Biochemist: The target is an immunity protein 35 domain-containing protein from Kribbella, possibly a single domain of it: MSVTEARTVLAAWLAQHSVAPDTWTPEALQGWHTSHAEEWIVFTSPGNANRLFLVADSNVFSFAPSELSLAKAVRAAREEGQR

The starting binder is an antibody Fv, numbered sequentially along each chain: VH: EVQLVESGGGLVQPGGSLRLSCAASGFTISDYLMNWVRQAPGKGLEWVGEIRSMRSRGTTHYAESVKGRFTISRDDSKNSLYLQMNSLKTEDTAVYYCARDGRDGSFDVPEDLPPYPWGQGTTVTVSS VL: DIVMTQTPLSLSVTPGQPASISCKSSQSLRASNIFTSLNWVLQKPGQSPQRLIYEGSNRLSGVPDRFSGSGSGTDFTLKISRVEAEDVGVYYCMQDLDLDTFGQGTKLEIK

The predicted pose of the binder on its target:
Amino acid sequence: MSVTEARTVLAAWLAQHSVAPDTWTPEALQGWHTSHAEEWIVFTSPGNANRLFLVADSNVFSFAPSELSLAKAVRAAREEGQR
Amino acid sequence: EVQLVESGGGLVQPGGSLRLSCAASGFTISDYLMNWVRQAPGKGLEWVGEIRSMRSRGTTHYAESVKGRFTISRDDSKNSLYLQMNSLKTEDTAVYYCARDGRDGSFDVPEDLPPYPWGQGTTVTVSS
Amino acid sequence: DIVMTQTPLSLSVTPGQPASISCKSSQSLRASNIFTSLNWVLQKPGQSPQRLIYEGSNRLSGVPDRFSGSGSGTDFTLKISRVEAEDVGVYYCMQDLDLDTFGQGTKLEIK
Repeated sequence: MSVTEARTVLAAWLAQHSVAPDTWTPEALQGWHTSHAEEWIVFTSPGNANRLFLVADSNVFSFAPSELSLAKAVRAAREEGQR
Repeated sequence: EVQLVESGGGLVQPGGSLRLSCAASGFTISDYLMNWVRQAPGKGLEWVGEIRSMRSRGTTHYAESVKGRFTISRDDSKNSLYLQMNSLKTEDTAVYYCARDGRDGSFDVPEDLPPYPWGQGTTVTVSS
Repeated sequence: DIVMTQTPLSLSVTPGQPASISCKSSQSLRASNIFTSLNWVLQKPGQSPQRLIYEGSNRLSGVPDRFSGSGSGTDFTLKISRVEAEDVGVYYCMQDLDLDTFGQGTKLEIK
């Protein structure tokens, strides 16, 4: 999945889970840092480095790296997706 | 205030069994990966094992030194973590800590994170 | 199993001076190109352990900025820019890439 596709998925997820849903568009996420962990695209908010979002296909898994390592989050996201 | 309190330690003979408990207060363990870590007298820290949240299917993993002898379980309704220790050896003598890791379930709403508590420890002595 | 090796095992420092602790892992701890599953833990005398640094270089809340973590791959360093009396204890590196394993610990004392 491309970063562009992942932004669309994440923007929709944030709109569903936000008090200000109209502000979440793929364009609003263009300034966010991205990286990859296995099949997951990892997004980091510029305003909150302690909240990461894993995106693969249509799934979003949110966690805080100060609390849970990226490696453990990827395993948990994969197991949650198998439900 | 977030706390973890271990209990159930004591003196036991080699080959014996003991069950440790860890009671959590100030937070709900149900979303958290939880660990057991031990420290032999005068030695460093040794990870014993983990249990994932039930959203992560409650999967357990163990250090090779305890695999097959120790079993970690959780009772989320009692906000408690357990360590069943069987076939105890003298090298299992240690202070045992429970420790909270991170939330390993997905969250529908982003939130700030609580601190990382360790308990005060409970002492297990395995000797003749 | 990922083996964590610390050097030195003991360190005696004059107050106000810097301290540096090295940690080497038997395998790369990279979880991504920017995330590394390496933590630093302090156990002060008579206390339970507490985490100081997560993901290689990030301080947990309440940890003074005189503590800094660095390194990548297999080689990591914890630095204390100005050691204070409250910094005494045993410092552990710990990997959480694949299960958890601790280094042997480095005892920090004040001269």

Where do they meet?

Structural biologist: The structures are computer models, and every binding effect is predicted from them rather than measured. Heavy-chain CDR-H3 lies across target Arg51, Phe61, Glu67 and Leu68. The light chain covers target Pro65, Ser66 and Leu70, while acidic residues from both chains meet Lys72 on a target helix.

Biochemist: Heavy-chain Arg55, in CDR-H2, sits near another positive charge, target Arg83. Would Arg55Glu disrupt binding?

Structural biologist: Yes, predicted binding is weaker. The mutant has no reliable pose, so the cause is uncertain, though nearby target Glu80 might repel a glutamate.

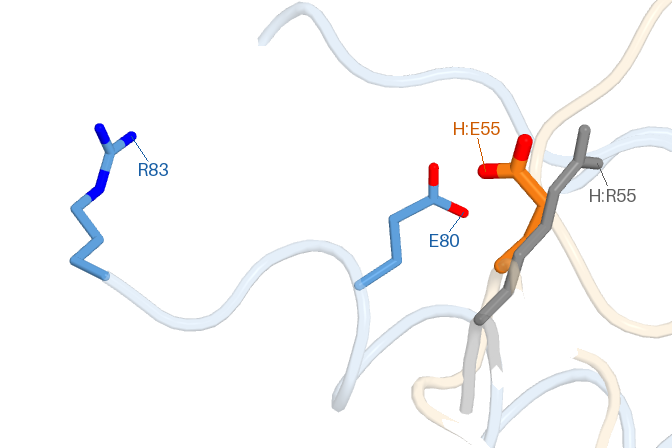
Heavy-chain Arg55Glu near target Glu80 and Arg83, with the old side chain gray, the new one orange and target residues blue. Dashes in these pictures mark polar contacts in a single prediction; the text counts only contacts that most of the models share.

Biochemist: Heavy-chain Arg103, in CDR-H3, makes a salt bridge and a backbone hydrogen bond to target Glu67. Does Arg103Gly make the association less stable?

Structural biologist: Yes, it is predicted to be far less stable. Its placement is uncertain, but glycine removes the charge and may loosen the loop.

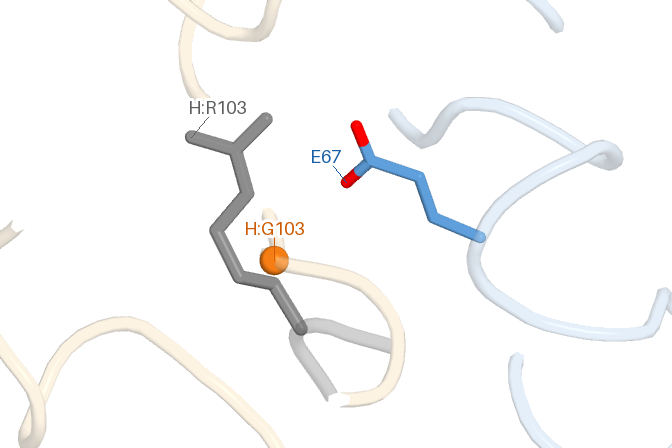
Heavy-chain Arg103Gly beside target Glu67.

Biochemist: Light-chain Ser37, in CDR-L1, grazes target Ser69 and Ala71. Does the Ser37Lys mutant hold on as well?

Structural biologist: No, its predicted hold is much poorer. No dependable pose emerges; lysine may simply be too long for this space.

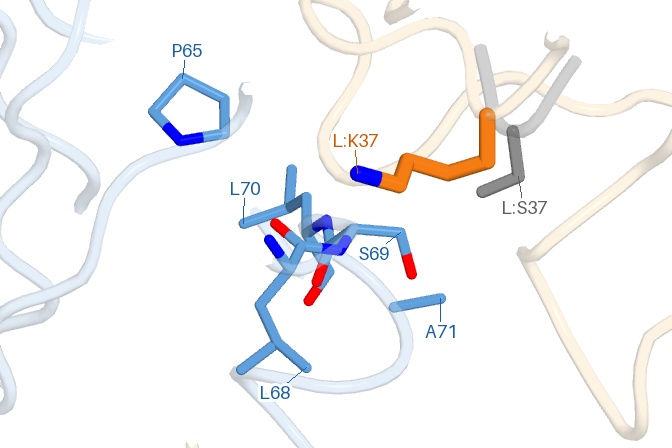
Light-chain Ser37Lys, laid onto the earlier design's pose, near target Ser69, Leu70 and Ala71.

Biochemist: Heavy-chain Asp104, in CDR-H3, rests against target Leu68. Does Asp104Val make the binder stickier?

Structural biologist: Yes, it is predicted to be stickier, and becomes the best design so far, on which we build. Valine nestles against target Phe63, Ala73 and Ala76, a nonpolar patch that probably suits it better than a carboxylate. Heavy-chain Arg100 gains a salt bridge to target Glu67, and heavy-chain Gly105 a backbone hydrogen bond to target Ser62. Some contacts go, including the backbone bond from heavy-chain Arg103.

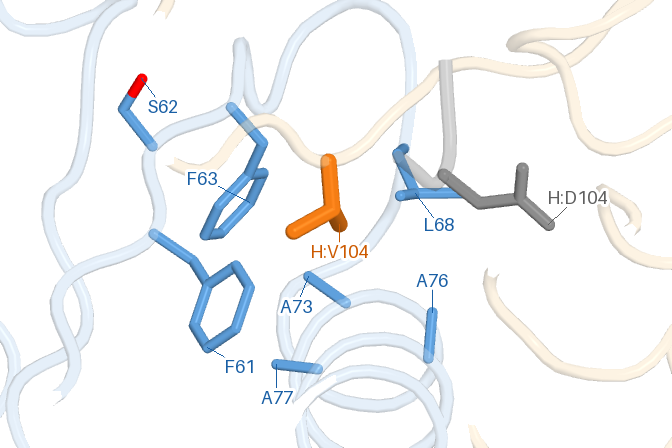
Heavy-chain Asp104Val among target Phe63, Leu68, Ala73 and Ala76.

Biochemist: In that loop, heavy-chain Gly102 bonds backbone to backbone with target Glu67. Would switching to the Gly102Val mutant improve our hit?

Structural biologist: No, it is a large predicted setback, without a trustworthy pose. That close backbone approach may leave no room for a branched side chain.

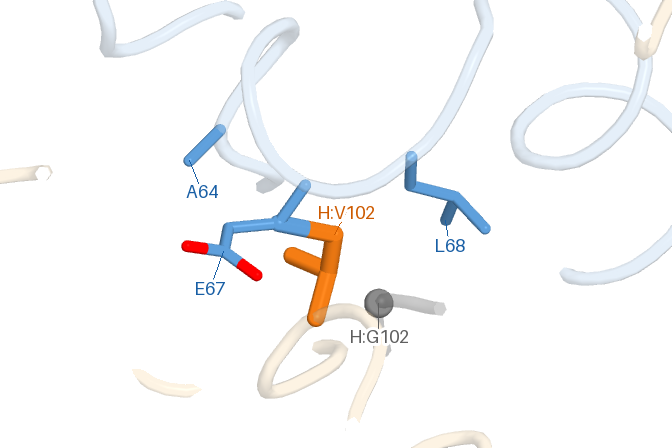
Heavy-chain Gly102Val near target Ala64, Glu67 and Leu68.

Biochemist: Heavy-chain Arg100, also in CDR-H3, now pairs with target Glu67. Would Arg100His disrupt binding?

Structural biologist: Yes, modelled binding weakens. Histidine keeps no steady target contact, although the loop gains bonds to target His17 and Arg51. Shorter and mostly neutral, it probably cannot replace arginine here.

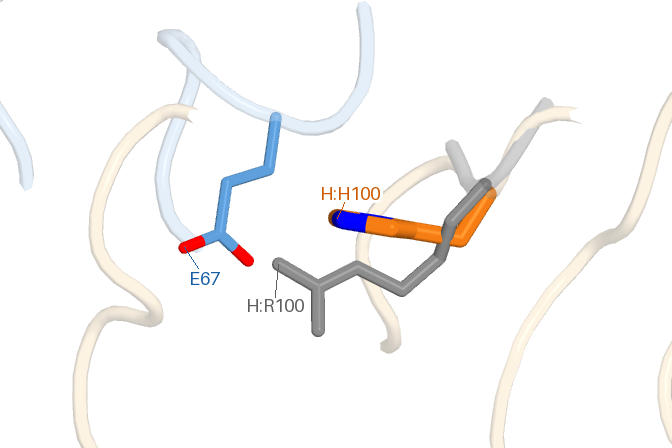
Heavy-chain Arg100His beside target Glu67.

Biochemist: Heavy-chain Arg103 now only brushes target Ser62, Phe63 and Leu68. Does Arg103Glu destabilize the association?

Structural biologist: No, computed stability is about the same, so arginine stays. Glutamate brushes those residues and target Ala76. Elsewhere, heavy-chain Ser56 gains a hydrogen bond to target Glu79, while heavy-chain Arg55 loses a salt bridge to target Glu80. Positive charge at 103 seems dispensable in this background.

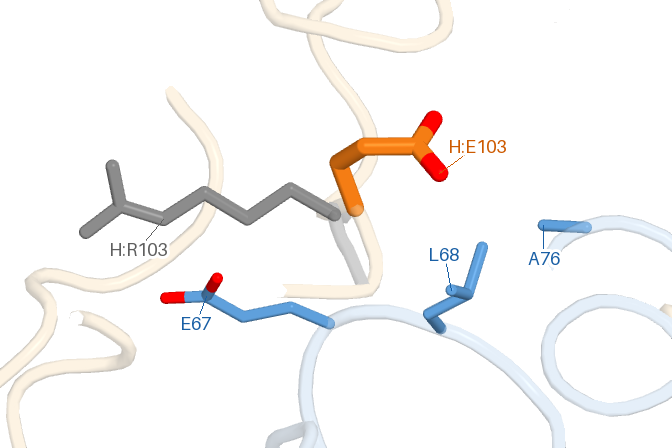
Heavy-chain Arg103Glu near target Glu67, Leu68 and Ala76.

Biochemist: Light-chain Tyr54, a framework residue, lies against target Pro65 and Ser66. Does the Tyr54Lys mutant keep its grip?

Structural biologist: No, it is expected to hold far less well, and cannot be placed reliably. Aromatic rings often stack well on proline, and flexible, charged lysine is probably a poor substitute.

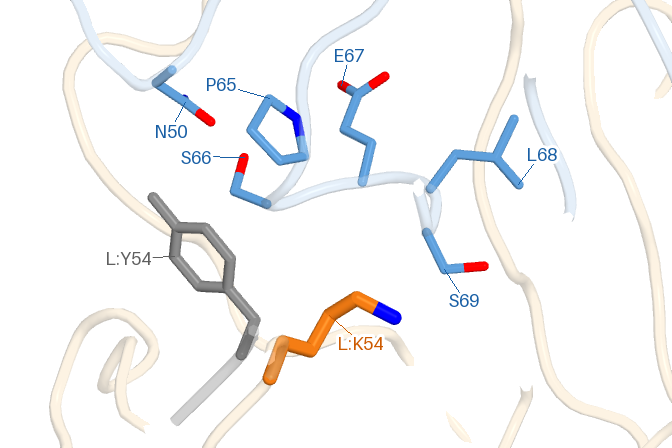
Light-chain Tyr54Lys near target Asn50, Pro65 and Ser66.

Biochemist: Back at heavy-chain Gly102, with its backbone bond to target Glu67, does Gly102Lys make the binder stickier?

Structural biologist: No, much less sticky by prediction. Its contacts are unclear, but even a flexible side chain with a charge complementary to that glutamate seems not to fit.

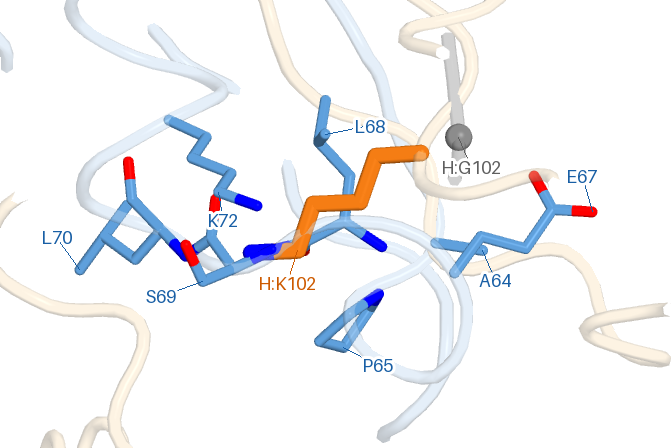
Heavy-chain Gly102Lys, laid onto the earlier design's pose, near target Glu67, Leu68 and Lys72.

Biochemist: Given heavy-chain Arg103's slight contact with target Ser62, Phe63 and Leu68, would Arg103Phe improve on the best design so far?

Structural biologist: No, the prediction is a major setback. Phenylalanine only skims target Ser62, Phe63 and Glu67. Heavy-chain Arg100 loses its salt bridge and heavy-chain Phe107 its packing against target His17, suggesting that the rigid ring disturbs the loop.

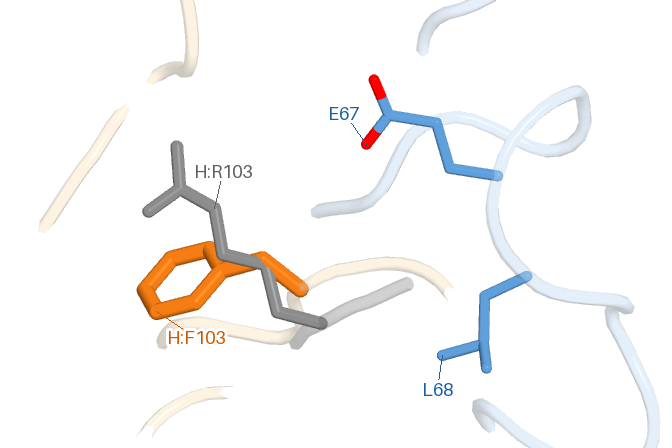
Heavy-chain Arg103Phe beside target Glu67 and Leu68.

Biochemist: Heavy-chain Arg57, in CDR-H2, hydrogen-bonds to target Gln82, including its backbone. Would Arg57Tyr disrupt binding?

Structural biologist: No, predicted binding looks undisturbed, though we keep arginine. Tyrosine lightly touches target Glu79, Gln82 and Arg83, and heavy-chain Ser56 gains a bond to that glutamate. The arginine's bonds may be worth little, or be compensated.

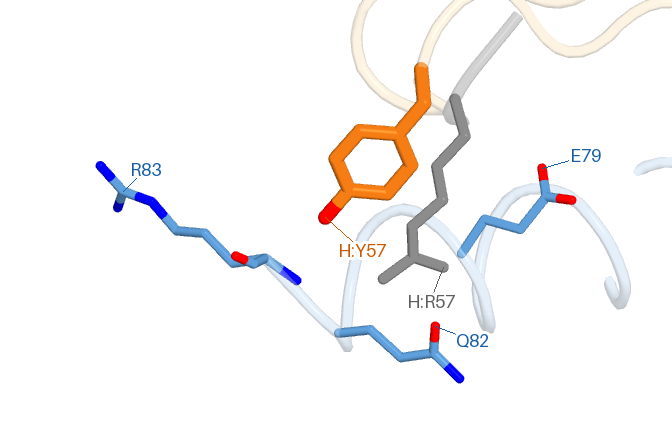
Heavy-chain Arg57Tyr near target Glu79, Gln82 and Arg83.

Biochemist: Does heavy-chain Gly102Leu, at the backbone contact with target Glu67, make the association less stable?

Structural biologist: Yes, computed stability falls sharply, with no settled pose. Since valine, lysine and leucine all fare badly, this position probably needs glycine's small size or backbone freedom.

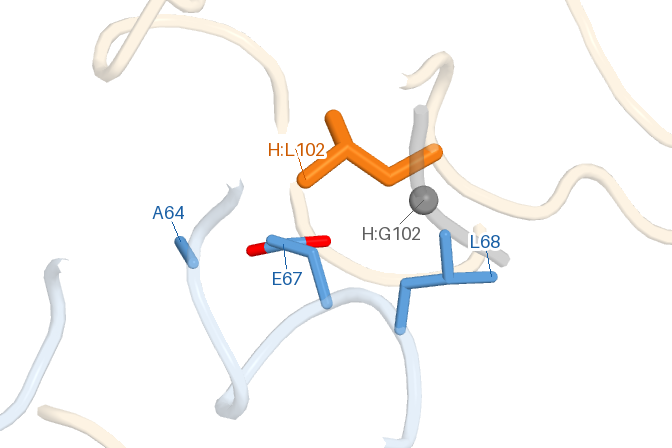
Heavy-chain Gly102Leu near target Ala64, Glu67 and Leu68.

Biochemist: Light-chain Tyr54Leu replaces the ring against target Pro65 and Ser66 with an aliphatic group. Does this mutant hold on as well?

Structural biologist: No, its modelled hold is far weaker, and its position uncertain. Taken with lysine, this suggests that tyrosine's shape or hydroxyl matters beyond simple hydrophobicity.

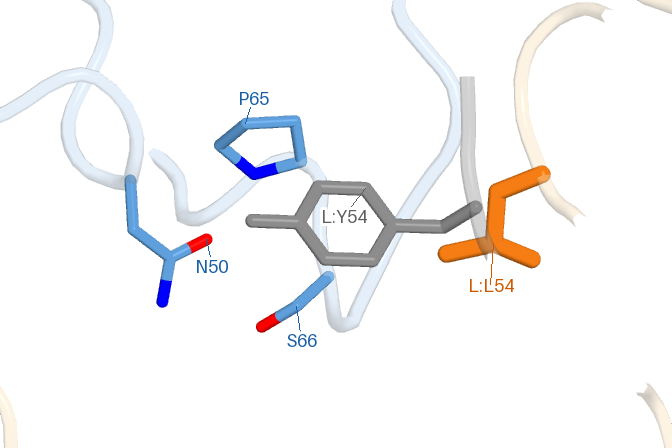
Light-chain Tyr54Leu near target Asn50, Pro65 and Ser66.

Biochemist: With heavy-chain Val104 present, heavy-chain Arg103 merely grazes target Ser62, Phe63 and Leu68. Does Arg103Gly make this version stickier?

Structural biologist: No, it is predicted to be less sticky. Glycine grazes the same residues, while other shifts include heavy-chain Asp101 losing its packing against target Leu68. Since glutamate is tolerated and phenylalanine is not, a flexible polar side chain may support the loop's shape.

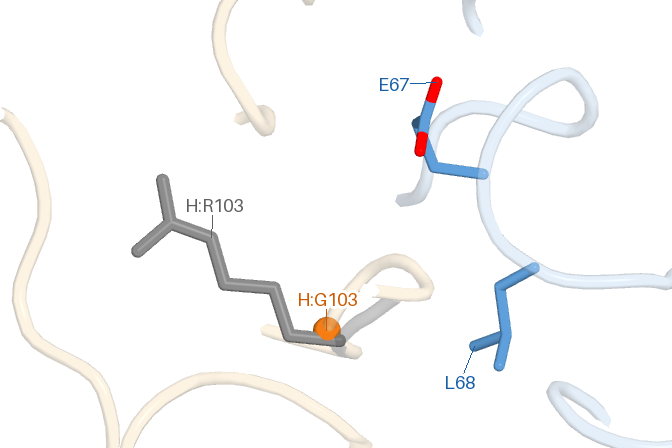
Heavy-chain Arg103Gly beside target Glu67 and Leu68.

Biochemist: Light-chain Ser37 still just reaches target Ser69 and Ala71. Would adopting Ser37Asn improve our hit?

Structural biologist: No, that is a predicted setback. Asparagine adds only a faint contact with target Leu70, whose backbone loses its hydrogen bond to light-chain Glu55. As with lysine, extra bulk may crowd the site.

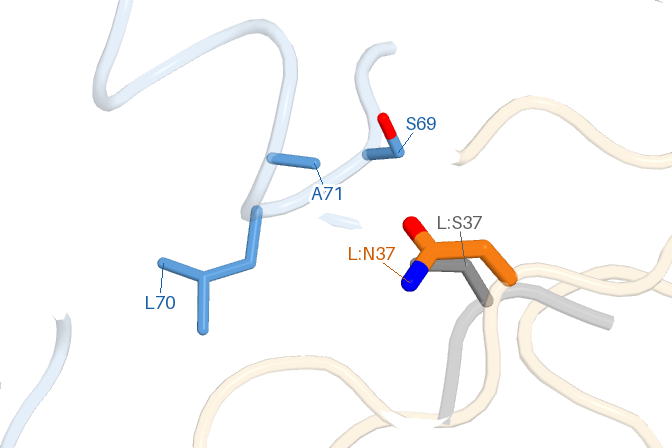
Light-chain Ser37Asn near target Ser69, Leu70 and Ala71.

Biochemist: Heavy-chain Val109, in CDR-H3, has marginal contact with target Arg51. Would Val109Pro disrupt binding?

Structural biologist: No, computed binding is about unchanged, and valine stays. Proline sits more snugly against target Arg51, but heavy-chain Arg100's salt bridge and heavy-chain Val104's contact with target Ala73 are among the losses. The effects may cancel.

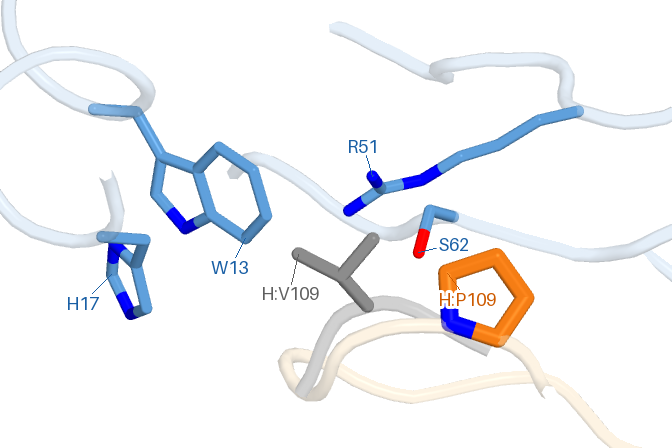
Heavy-chain Val109Pro among target Trp13, His17, Arg51 and Ser62.

Biochemist: Heavy-chain Asp101, in CDR-H3, touches target Leu68 and forms a salt bridge with target Lys72. Does Asp101Glu destabilize the association?

Structural biologist: No, the predicted association becomes more stable, making this the best design so far. Glutamate keeps the bridge but gives up the packing. Heavy-chain Ser56 gains a hydrogen bond to target Glu79, and the light chain trades a backbone bond to target Arg75 for one to target Lys72. The longer reach may let neighboring loops settle better.

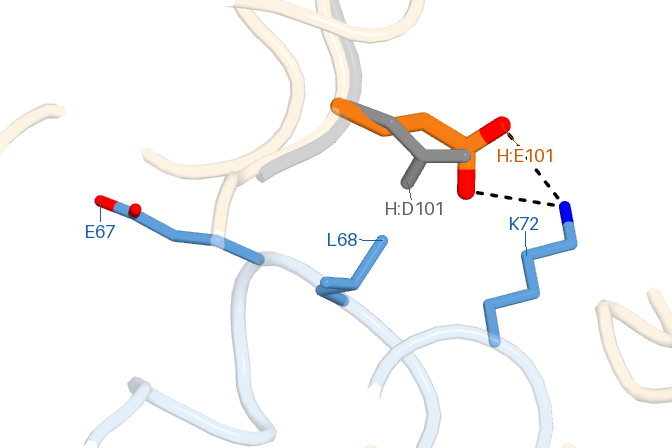
Heavy-chain Asp101Glu near target Glu67, Leu68 and Lys72.

Biochemist: In the same loop, heavy-chain Gly105 pairs its backbone with that of target Ser62. Does the Gly105Ser mutant hold on as well as before?

Structural biologist: Yes, and far better by prediction, so serine is kept. The backbone bond remains, while heavy-chain Val109 gains packing against target Trp13 and Phe53, and heavy-chain Pro110 against target Phe63. Heavy-chain Arg55 also no longer sits close to target Arg83. Serine may act indirectly, steadying the loop in a shape that fits.

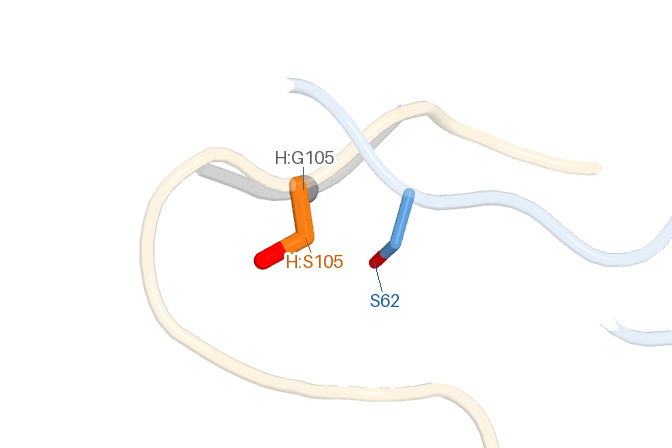
Heavy-chain Gly105Ser beside target Ser62.

Biochemist: Which design ranks best overall?

Structural biologist: The one combining heavy-chain Asp101Glu, Asp104Val and Gly105Ser. Its interface is confidently modelled, and its predicted binding is far better than the starting design's. Its sequence is: VH: EVQLVESGGGLVQPGGSLRLSCAASGFTISDYLMNWVRQAPGKGLEWVGEIRSMRSRGTTHYAESVKGRFTISRDDSKNSLYLQMNSLKTEDTAVYYCAREGRVSSFDVPEDLPPYPWGQGTTVTVSS VL: DIVMTQTPLSLSVTPGQPASISCKSSQSLRASNIFTSLNWVLQKPGQSPQRLIYEGSNRLSGVPDRFSGSGSGTDFTLKISRVEAEDVGVYYCMQDLDLDTFGQGTKLEIK

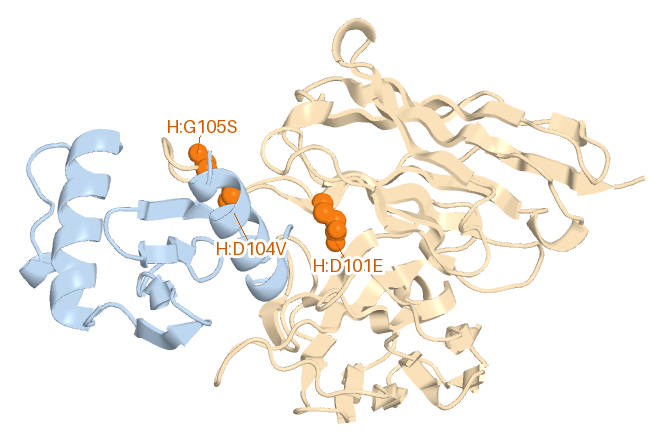
The whole final complex, with the target pale blue, the binder pale orange and side chains that differ from the start as orange spheres.

Biochemist: So what does this target want from a binder?

Structural biologist: The predictions favor a CDR-H3 that combines backbone pairing, nonpolar packing and salt bridges. On the heavy chain, that means glycine at 102 and serine at 105, bonding to the backbones of target Glu67 and Ser62, and a compact hydrophobic residue at 104 against target Phe61, Phe63, Ala73 and Ala76. Heavy-chain Arg100 and Glu101 supply long, charged partners for target Glu67 and Lys72. On the light chain, the predictions favor tyrosine at 54, against target Pro65 and Ser66, and a small serine at 37.

Heavy-chain 57 tolerates tyrosine, 103 glutamate and 109 proline, without clear gain. The choices to avoid are bulk at heavy-chain 102 or light-chain 37, glycine or phenylalanine at heavy-chain 103, histidine at heavy-chain 100, glutamate at heavy-chain 55, and loss of the ring at light-chain 54.